# How a nanobody sat on uracil phosphoribosyltransferase

Let us begin with the starting design, a 117-residue nanobody modelled with all three of its CDR loops against uracil phosphoribosyltransferase from Chaetoceros.

The target sequence: MVSEHPILSHKISILRSSSTEPQSFRTVLRELTFHLGYEATSKLTTKPTPLTVPMGLDHVEATGATLAEKVALIPILRSGLGMVDSMLELVPKAAVHHIGMYRRDMMPVQYYNRLPRKCEADVAYILDPLIATSNTVMSVIGILKKWGVEKIHVVAVIASEEGITNLASTHPDVKITVGTIDKELTKDGNIFPGVGDAGDRLFGTPLIEDEEELMHPSKRRKSSADYTATK

The starting nanobody: QVQLVESGGGLVQPGGSLRLSCAASRSIRGFFFMGWYRQAPGKERESVASHVVGLPPDYADSVKGRFTISRDNAKNTVYLQMNSLKPEDTAVYYCTTVSERTKEMSWGQGTQVTVSS

Modelled complex:
Amino acid sequence: MVSEHPILSHKISILRSSSTEPQSFRTVLRELTFHLGYEATSKLTTKPTPLTVPMGLDHVEATGATLAEKVALIPILRSGLGMVDSMLELVPKAAVHHIGMYRRDMMPVQYYNRLPRKCEADVAYILDPLIATSNTVMSVIGILKKWGVEKIHVVAVIASEEGITNLASTHPDVKITVGTIDKELTKDGNIFPGVGDAGDRLFGTPLIEDEEELMHPSKRRKSSADYTATK
Amino acid sequence: QVQLVESGGGLVQPGGSLRLSCAASRSIRGFFFMGWYRQAPGKERESVASHVVGLPPDYADSVKGRFTISRDNAKNTVYLQMNSLKPEDTAVYYCTTVSERTKEMSWGQGTQVTVSS
């Protein structure tokens, strides 16, 4: 389910650009999520609901429509937070259940999960701006299936071809809405060209040279000679 | 890599209280998530409390209502207030955070809490 709107392509390019500052990044992500959210929610259904309509100094009774499904929004921390507000504008009564994931010996493990024990949601929308290898999203799908929600829908801005293929083959029952597909992953499993780190772009926490070396000693910062040899 | 140092553990009688502290080598304002885990002898390490900026704290069912996680950015410290302690709370308690970029956890050395008469 890849969106095909020219405005979406235009705004995704704004997200990619290194000149886009965090405030603009947040704003454009909100706008993209609103568009993708409309597409992702297109198969929701409605039920009749009684309402009153103003008529002069009085009111008339009418039958309106309201969403039939109980909707849960599942933002994957941290970057998924950038998508929540737009989805709430579409579905104001949706519950929001944040999930934080970390890695332990190549296994995804949750560090934050306040899902209620009883699932009352009919459909869950997983919000993650970037799907690289899809390992994190697949782990969250597993958590949600165990929780008992019937329908799961993943909403992303950019996904890798590999990540989408893996997700679709492993969970063919899960719906996927994505703004665009990037064909390549880096050696480290990140989307290429992508947008960089979406969390850093959203929250203004860029990587600095000394921090990279301290955090990943085996991943030493390359010299200028290394850059000229490759690009 | 951030260094985390726990303190405040010790021996306490059932029903007693302890306050654990975790000092970080960098400002905790920069840590989106900080939490407490514990490991009892012969058991796997388990989550006790999680603090995520802007969200309600998350607690293990076994400690809800008895334990409170908090942060003091000015003192650069995360706390775990443990009330109504029970013998099954006996464990080594670890402070932790997650690198948002790598999704890797950093751990402190741990502090022993022993609840017994």
């Amino acid at each position: 389910m890849v969106s095909e709107h020219p405005i979406l392509s235009h705004k995704i390019s704004i997200l990619r650009s290194s000149s886009t500052e965090p405030q603009s990044f947040r704003t454009v992500l909100r706008e993209l999520t609103f568009h993708l959210g409309y597409e992702a929610t297109s198969k929701l259904t409605t039920k009749p609901t009684p309402l009153t309509v103003p008529m002069g100094l009085d009111h008339v009774e009418a039958t309106g429509a309201t969403l039939a499904e109980k909707v849960a929004l599942i933002p994957i921390l941290r970057s998924g937070l950038g998508m929540v507000d737009s989805m709430l504008e579409l579905v104001p009564k949706a519950a929001v259940h944040h999930i934080g994931m970390y890695r332990r010996d190549m296994m995804p493990v949750q560090y934050y999960n306040r899902l209620p024990r009883k699932c009352e949601a009919d459909v869950a929308y997983i919000l993650d701006p970037l799907i690289a290898t899809s390992n994190t999203v697949m782990s969250v799908i597993g958590i949600l299936k165990k929780w008992g929600v019937e329908k799961i829908h993943v909403v992303a801005v950019i996904a890798s071809e590999e990540g989408i293929t893996n997700l679709a083959s492993t969970h063919p029952d899960v719906k996927i809405t994505v703004g665009t597909i990037d064909k390549e992953l880096t050696k480290d499993g990140n989307i290429f060209p992508g947008v960089g780190d979406a969390g850093d772009r959203l929250f203004g926490t860029p990587l600095i040279e000394d921090e990279e070396e301290l955090m990943h000693p085996s991943k030493r910062r390359k010299s200028s000679a290394d850059y000229t040899a490759t690009k | 890599q951030v260094q985390l140092v726990e303190s405040g553990g010790g021996l306490v009688q059932p029903g007693g209280s302890l306050r654990l502290s975790c000092a970080a080598s960098r400002s905790i304002r920069g840590f989106f998530f900080m939490g407490w885990y514990r490991q009892a002898p012969g058991k796997e390490r388990e989550s006790v409390a999680s603090h995520v900026v802007g969200l309600p704290p998350d607690y293990a069912d076994s400690v809800k209502g008895r334990f409170t996680i908090s942060r003091d950015n000015a003192k650069n410290t995360v706390y775990l207030q443990m009330n109504s302690l029970k013998p099954e709370d006996t464990a080594v308690y670890y402070c932790t955070t997650v690198s948002e970029r790598t999704k890797e956890m950093s751990w402190g050395q741990g502090t022993q809490v022993t609840v017994s008469s």

Numbering runs sequentially along each chain and follows no antibody scheme. Every structure and outcome here came from computation, and none from experiment.

In the binder's CDR1, Phe32 lay against target Leu77, Arg78 and Leu81, and Phe33 against target Tyr111. CDR2 ran along the target from Tyr111 to Arg114, mixing side-chain packing with hydrogen bonds involving the backbone, while framework Asp61 paired with target Arg117. CDR3 reached the target's Arg78, Tyr102, Arg103, Tyr111, Asp200 and Leu207. This design was our first lead, and each trial mutated whichever binder was the current lead.

## 1. Ser99Gly + Arg101Phe

Both mutations fell in CDR3. Ser99 had no lasting contact with the target, whereas Arg101 formed a salt bridge with target Asp200 and leaned on Leu207. For this binder, the pair was predicted to hinder binding severely, and the lead stood.

Neither new residue held on to the target, and the pose shifted, although binder Glu100 gained a salt bridge with target Arg78. Losing arginine's contacts and loosening the loop with glycine were both plausible causes.

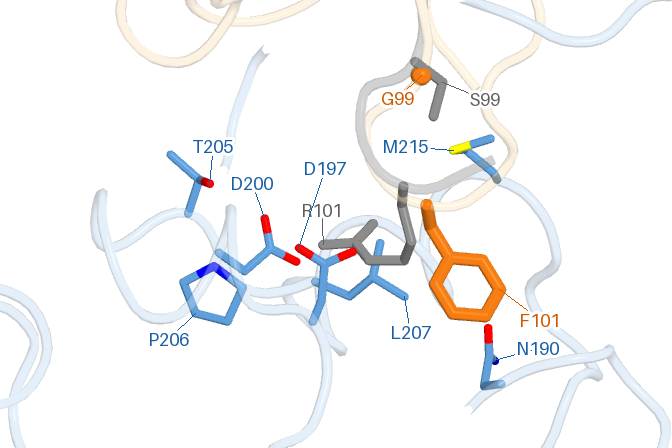
Ser99Gly + Arg101Phe near target Asp197, Asp200 and Leu207, with old side chains in gray, new ones in orange and target residues in blue. The close-ups each come from a single predicted structure, whose polar contacts are dashed; only those that persist from model to model count as bonds in the text.

## 2. Arg26Tyr + Met105Trp

Arg26, in CDR1, made no consistent target contact, and Met105, in CDR3, rested on target Tyr102. When introduced together, the mutations impaired predicted binding and were set aside.

Tyr26 reached target Leu214, and Trp105 lay on Val109 instead of Tyr102. Binder Glu100 picked up target Tyr102, but binder Val52 left target Leu77, and binder Lys103 lost its backbone hydrogen bond to target Arg103. The bulky indole may have displaced CDR3, though neither mutation was tested alone.

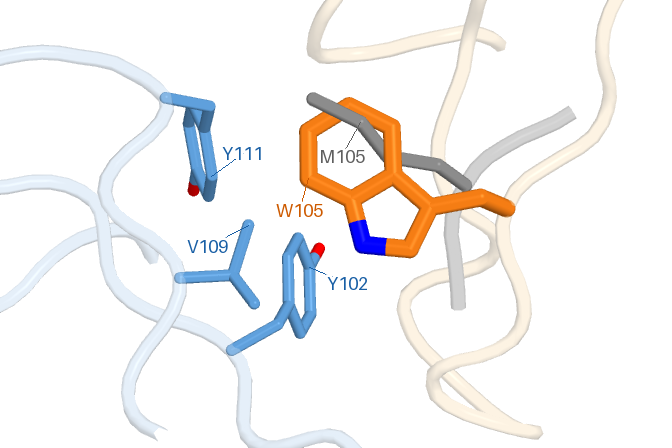
Met105Trp with target Tyr102, Val109 and Tyr111.

## 3. Arg26Lys + Arg101Met

Here the unengaged Arg26 kept its positive charge, while Arg101, the partner of target Asp200 and Leu207, became neutral. The variant was predicted to associate less readily than the current lead, which we kept.

Lys26 found no partner, and Met101 retained Leu207 without the salt bridge. Binder Glu100 paired with target Arg78, and binder Lys103 came off target Tyr102. Both variants lacking Arg101 had lost ground, suggesting that its charge was useful, but each carried a second mutation.

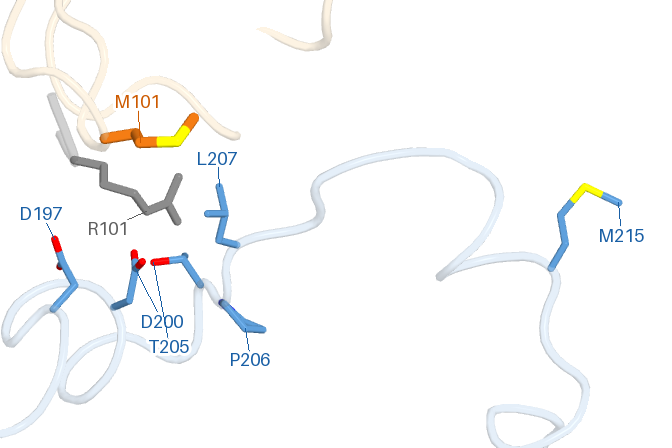
Arg101Met among target Asp197, Asp200, Thr205 and Leu207.

## 4. Asp58Pro

Now to CDR2, where Asp58 sat against target Tyr112 and Arg114 and hydrogen-bonded to the backbone of Asn113. The computed effect of proline on affinity was detrimental, so aspartate stayed.

Pro58 preserved the packing but not the hydrogen bond, and binder Val52 slipped off target Leu77. This spot probably needed a polar side chain to meet the target's backbone, something proline's ring cannot supply.

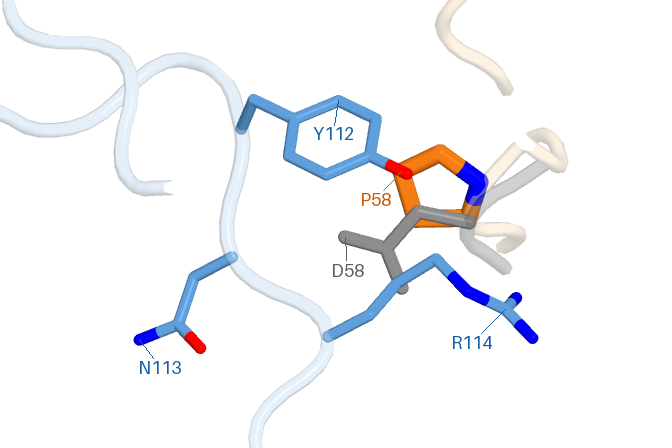
Asp58Pro beside target Tyr112, Asn113 and Arg114.

## 5. Pro57Gln

Next door, Pro57 hydrogen-bonded through its backbone to target Arg114. In predicted binding, the Pro57Gln variant outperformed the current lead and took its place.

Gln57 made the same bond and nothing new, so the contacts did not explain the gain. Perhaps a less constrained backbone settled more comfortably.

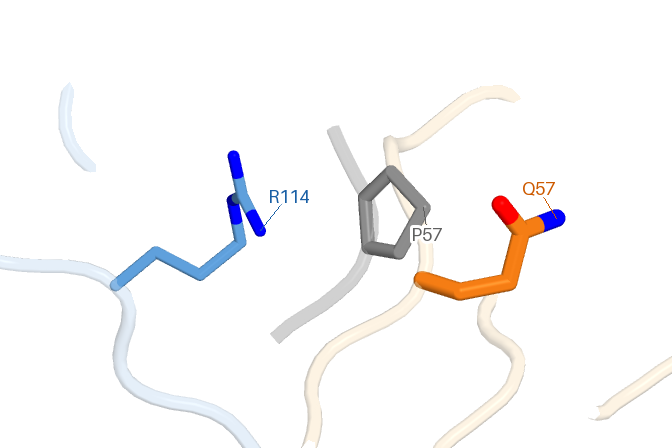
Pro57Gln next to target Arg114.

## 6. Ser27Asp

Ser27, in CDR1, had no regular partner on the target. For this binder, Ser27Asp was predicted to be roughly binding-neutral, and it was not carried forward.

Asp27 was just as unengaged, so the added charge presumably lay too far from the interface to matter.

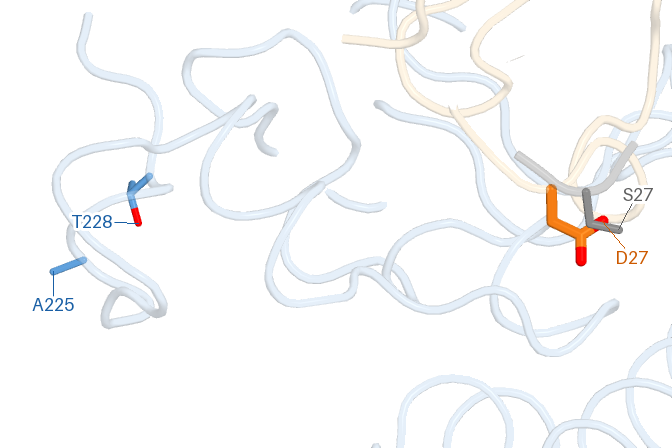
Ser27Asp with target Ala225 and Thr228.

## 7. Lys103Trp

In the current lead, CDR3's Lys103 hydrogen-bonded to the backbone of target Leu77, lay along Tyr102 and paired backbone to backbone with Arg103. When introduced here, tryptophan impaired modelled binding, and lysine remained.

Trp103 kept the backbone pairing and touched target Met101, Tyr102 and Thr136, but the bond to Leu77 disappeared and the pose moved. Broader packing apparently could not make up for a slender side chain with a polar tip.

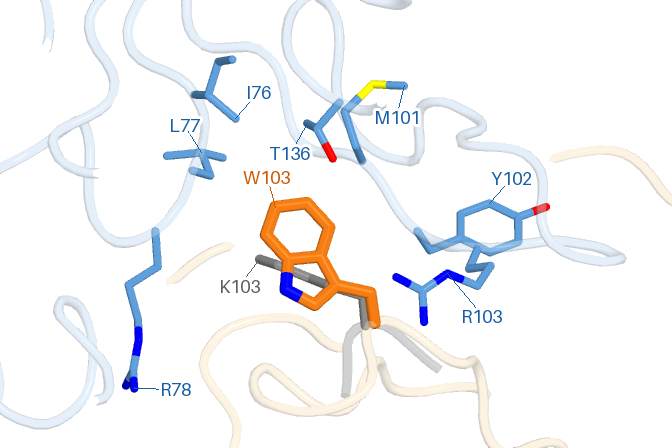
Lys103Trp amid target Leu77, Met101, Tyr102, Arg103 and Thr136.

## 8. Phe33Val

Back in CDR1, Phe33 rested against target Tyr111. The valine variant was predicted to associate more readily than the current lead, and it became the new lead, with Gln57 still in place.

Val33 still touched Tyr111, and binder Asp58 recovered the hydrogen bond to target Asn113 seen in the starting design. A smaller hydrophobic group may have eased crowding around the tyrosine and let CDR2 seat itself better.

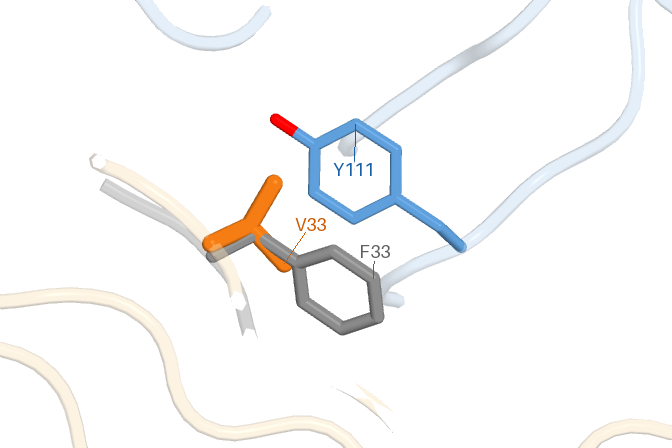
Phe33Val beside target Tyr111.

## 9. Glu104Arg

This mutation reversed the charge of CDR3's Glu104, which only grazed target Arg103. Essentially no effect on affinity was predicted, and the lead was unchanged.

Arg104 merely brushed target Arg103 and Asp105. Such glancing contact probably left little preference for either charge.

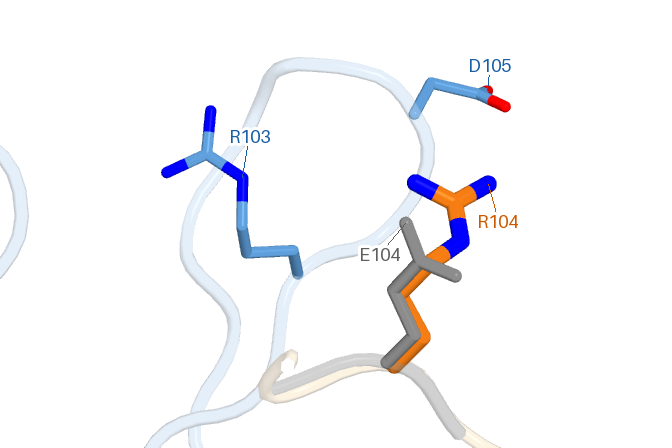
Glu104Arg near target Arg103 and Asp105.

## 10. Glu100Tyr

Glu100, also in CDR3, lay against target Arg78. In computed binding, the tyrosine variant fell far short of the current lead and was dropped.

It could not be placed reliably on the target, so we had no new contacts to read. One possibility was that an acidic side chain suited the arginine's neighborhood much better than a large, neutral ring.

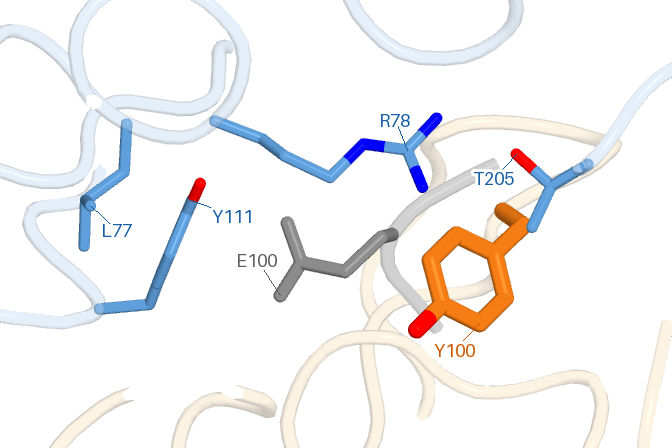
Glu100Tyr with target Leu77, Arg78, Tyr111 and Thr205.

## 11. Phe32Ala

Recall that CDR1's Phe32 covered target Leu77, Arg78 and Leu81. For this binder, trimming it to alanine was predicted to hinder binding greatly, so phenylalanine stayed.

Again no trustworthy pose emerged. The ring had probably served as a hydrophobic anchor, spanning a patch that a methyl group could not cover.

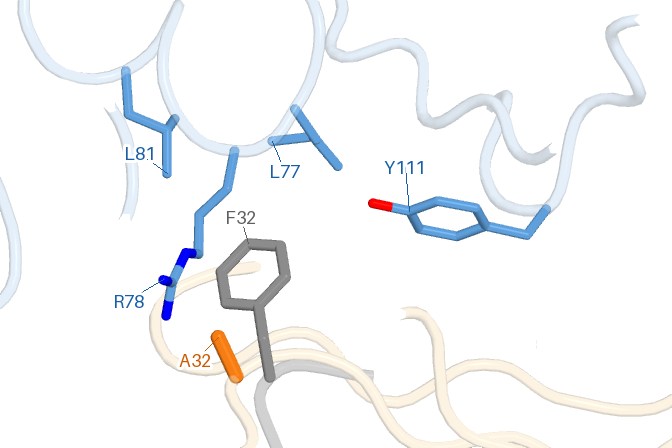
Phe32Ala with target Leu77, Arg78, Leu81 and Tyr111.

## 12. Pro56Gly

In CDR2, the backbone of Pro56 hydrogen-bonded to target Tyr112. When introduced into the lead, glycine sharply impaired predicted binding and was not kept.

Gly56 made no stable contact, and the loss spread along the loop: Ser50 gave up its hydrogen bond to target Tyr111, Val52 left target Leu77, and Asp58 left target Tyr112. Binder Arg26 newly touched target Glu211. Proline's rigidity had likely held CDR2 in shape for its neighbors.

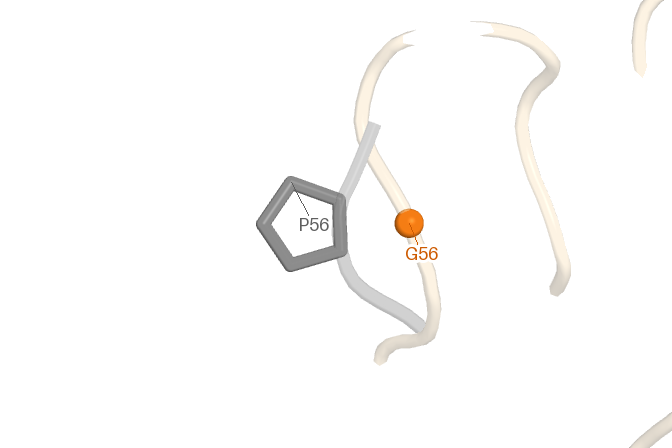
Pro56Gly with the old binder laid onto the new pose and no target residue near enough to draw.

## 13. Met105Leu

This trial changed CDR3's Met105, on target Tyr102, by itself. The leucine variant was predicted to associate less readily than the current lead, which held its place.

Leu105 still met Tyr102, and binder Lys103 gained packing against target Arg103. However, binder Val52 lost target Leu77, and binder Arg101 lost a salt bridge that it made with target Glu211 in the lead. A branched side chain may have fitted less easily than flexible methionine.

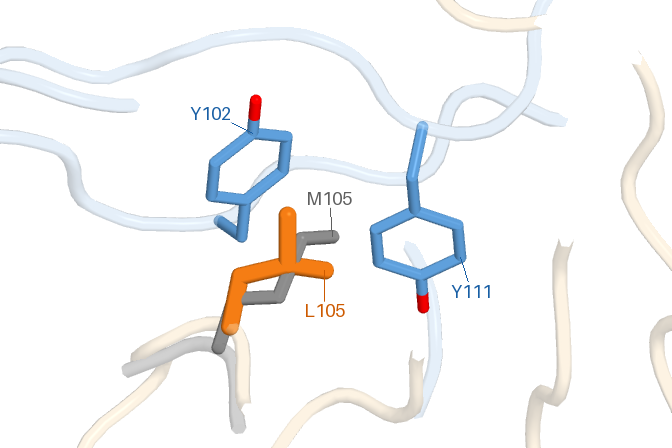
Met105Leu beside target Tyr102 and Tyr111.

## 14. Met105Lys

The same methionine on target Tyr102 then became lysine, also unbranched but charged. The expected effect on affinity was strongly detrimental, and methionine was retained.

Lys105 still lay on Tyr102, so the contacts alone offered no explanation. The cost of partly burying a charge was a reasonable guess.

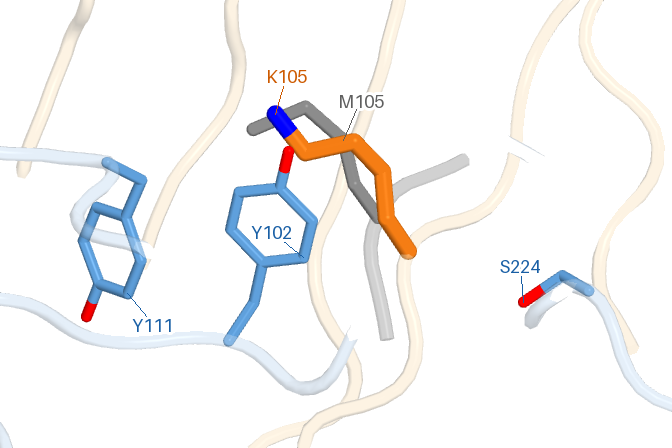
Met105Lys with target Tyr102, Tyr111 and Ser224.

## 15. Gln57Pro + Val98Ile

Gln57, whose backbone bonded to target Arg114, returned to proline, while CDR3's Val98, against target Tyr102 and Tyr111, grew by one carbon. The variant's predicted binding surpassed that of the current lead, and both mutations were adopted.

Both positions kept their partners. Binder Val52 lost target Leu77, and binder Arg101 lost its bonds to target Thr205 and Glu211, so the contacts did not account for the gain. Isoleucine may have filled the space by the tyrosines more fully, but it was never tested alone.

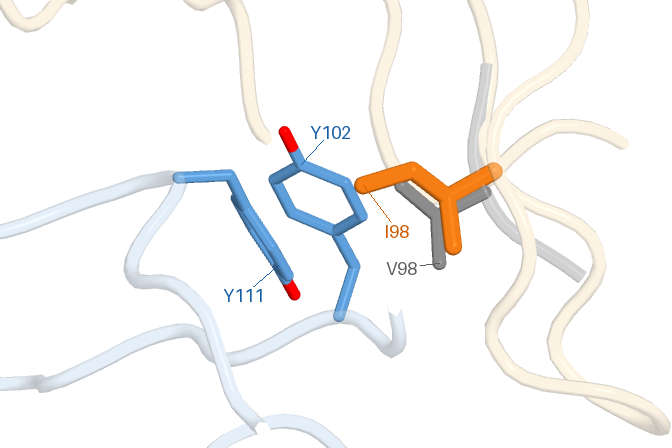
Val98Ile against target Tyr102 and Tyr111.

## What the predictions favored

The best design came from trial 15: QVQLVESGGGLVQPGGSLRLSCAASRSIRGFFVMGWYRQAPGKERESVASHVVGLPPDYADSVKGRFTISRDNAKNTVYLQMNSLKPEDTAVYYCTTISERTKEMSWGQGTQVTVSS

With position 57 back to proline, it differed from the start only by Phe33Val + Val98Ile. It was nevertheless predicted to bind far better, with a confidently modelled interface.

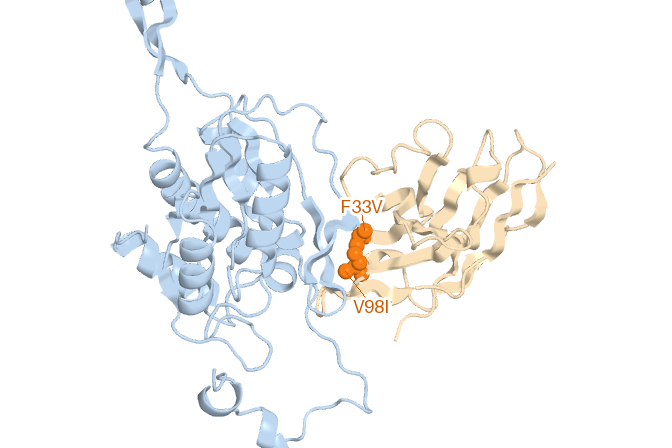
The whole final complex, with the target in pale blue, the binder in pale orange and the side chains of Phe33Val + Val98Ile as orange spheres.

So what did this target want? The predictions favored hydrophobic side chains of well-matched size: aromatic Phe32 over target Leu77, Arg78 and Leu81, compact Val33 on Tyr111, and flexible, uncharged Met105 on Tyr102. The best design also set aliphatic Ile98 against both of those tyrosines.

Along target Tyr111 to Arg114, they favored a CDR2 with rigid Pro56 and hydrogen-bonding Asp58, while position 57 made its backbone bond as either proline or glutamine. Binder Ser50, Val52, Leu55 and Asp61 also carried contacts but were never varied. In CDR3, they favored acidic Glu100, slender Lys103 and, less certainly, Arg101. The charge changes at binder positions 27 and 104 made little difference.

The changes to avoid, by these predictions, were stripping the ring from binder position 32, glycine at 56, proline at 58, large aromatics at 100 or 103, and leucine or especially lysine at 105.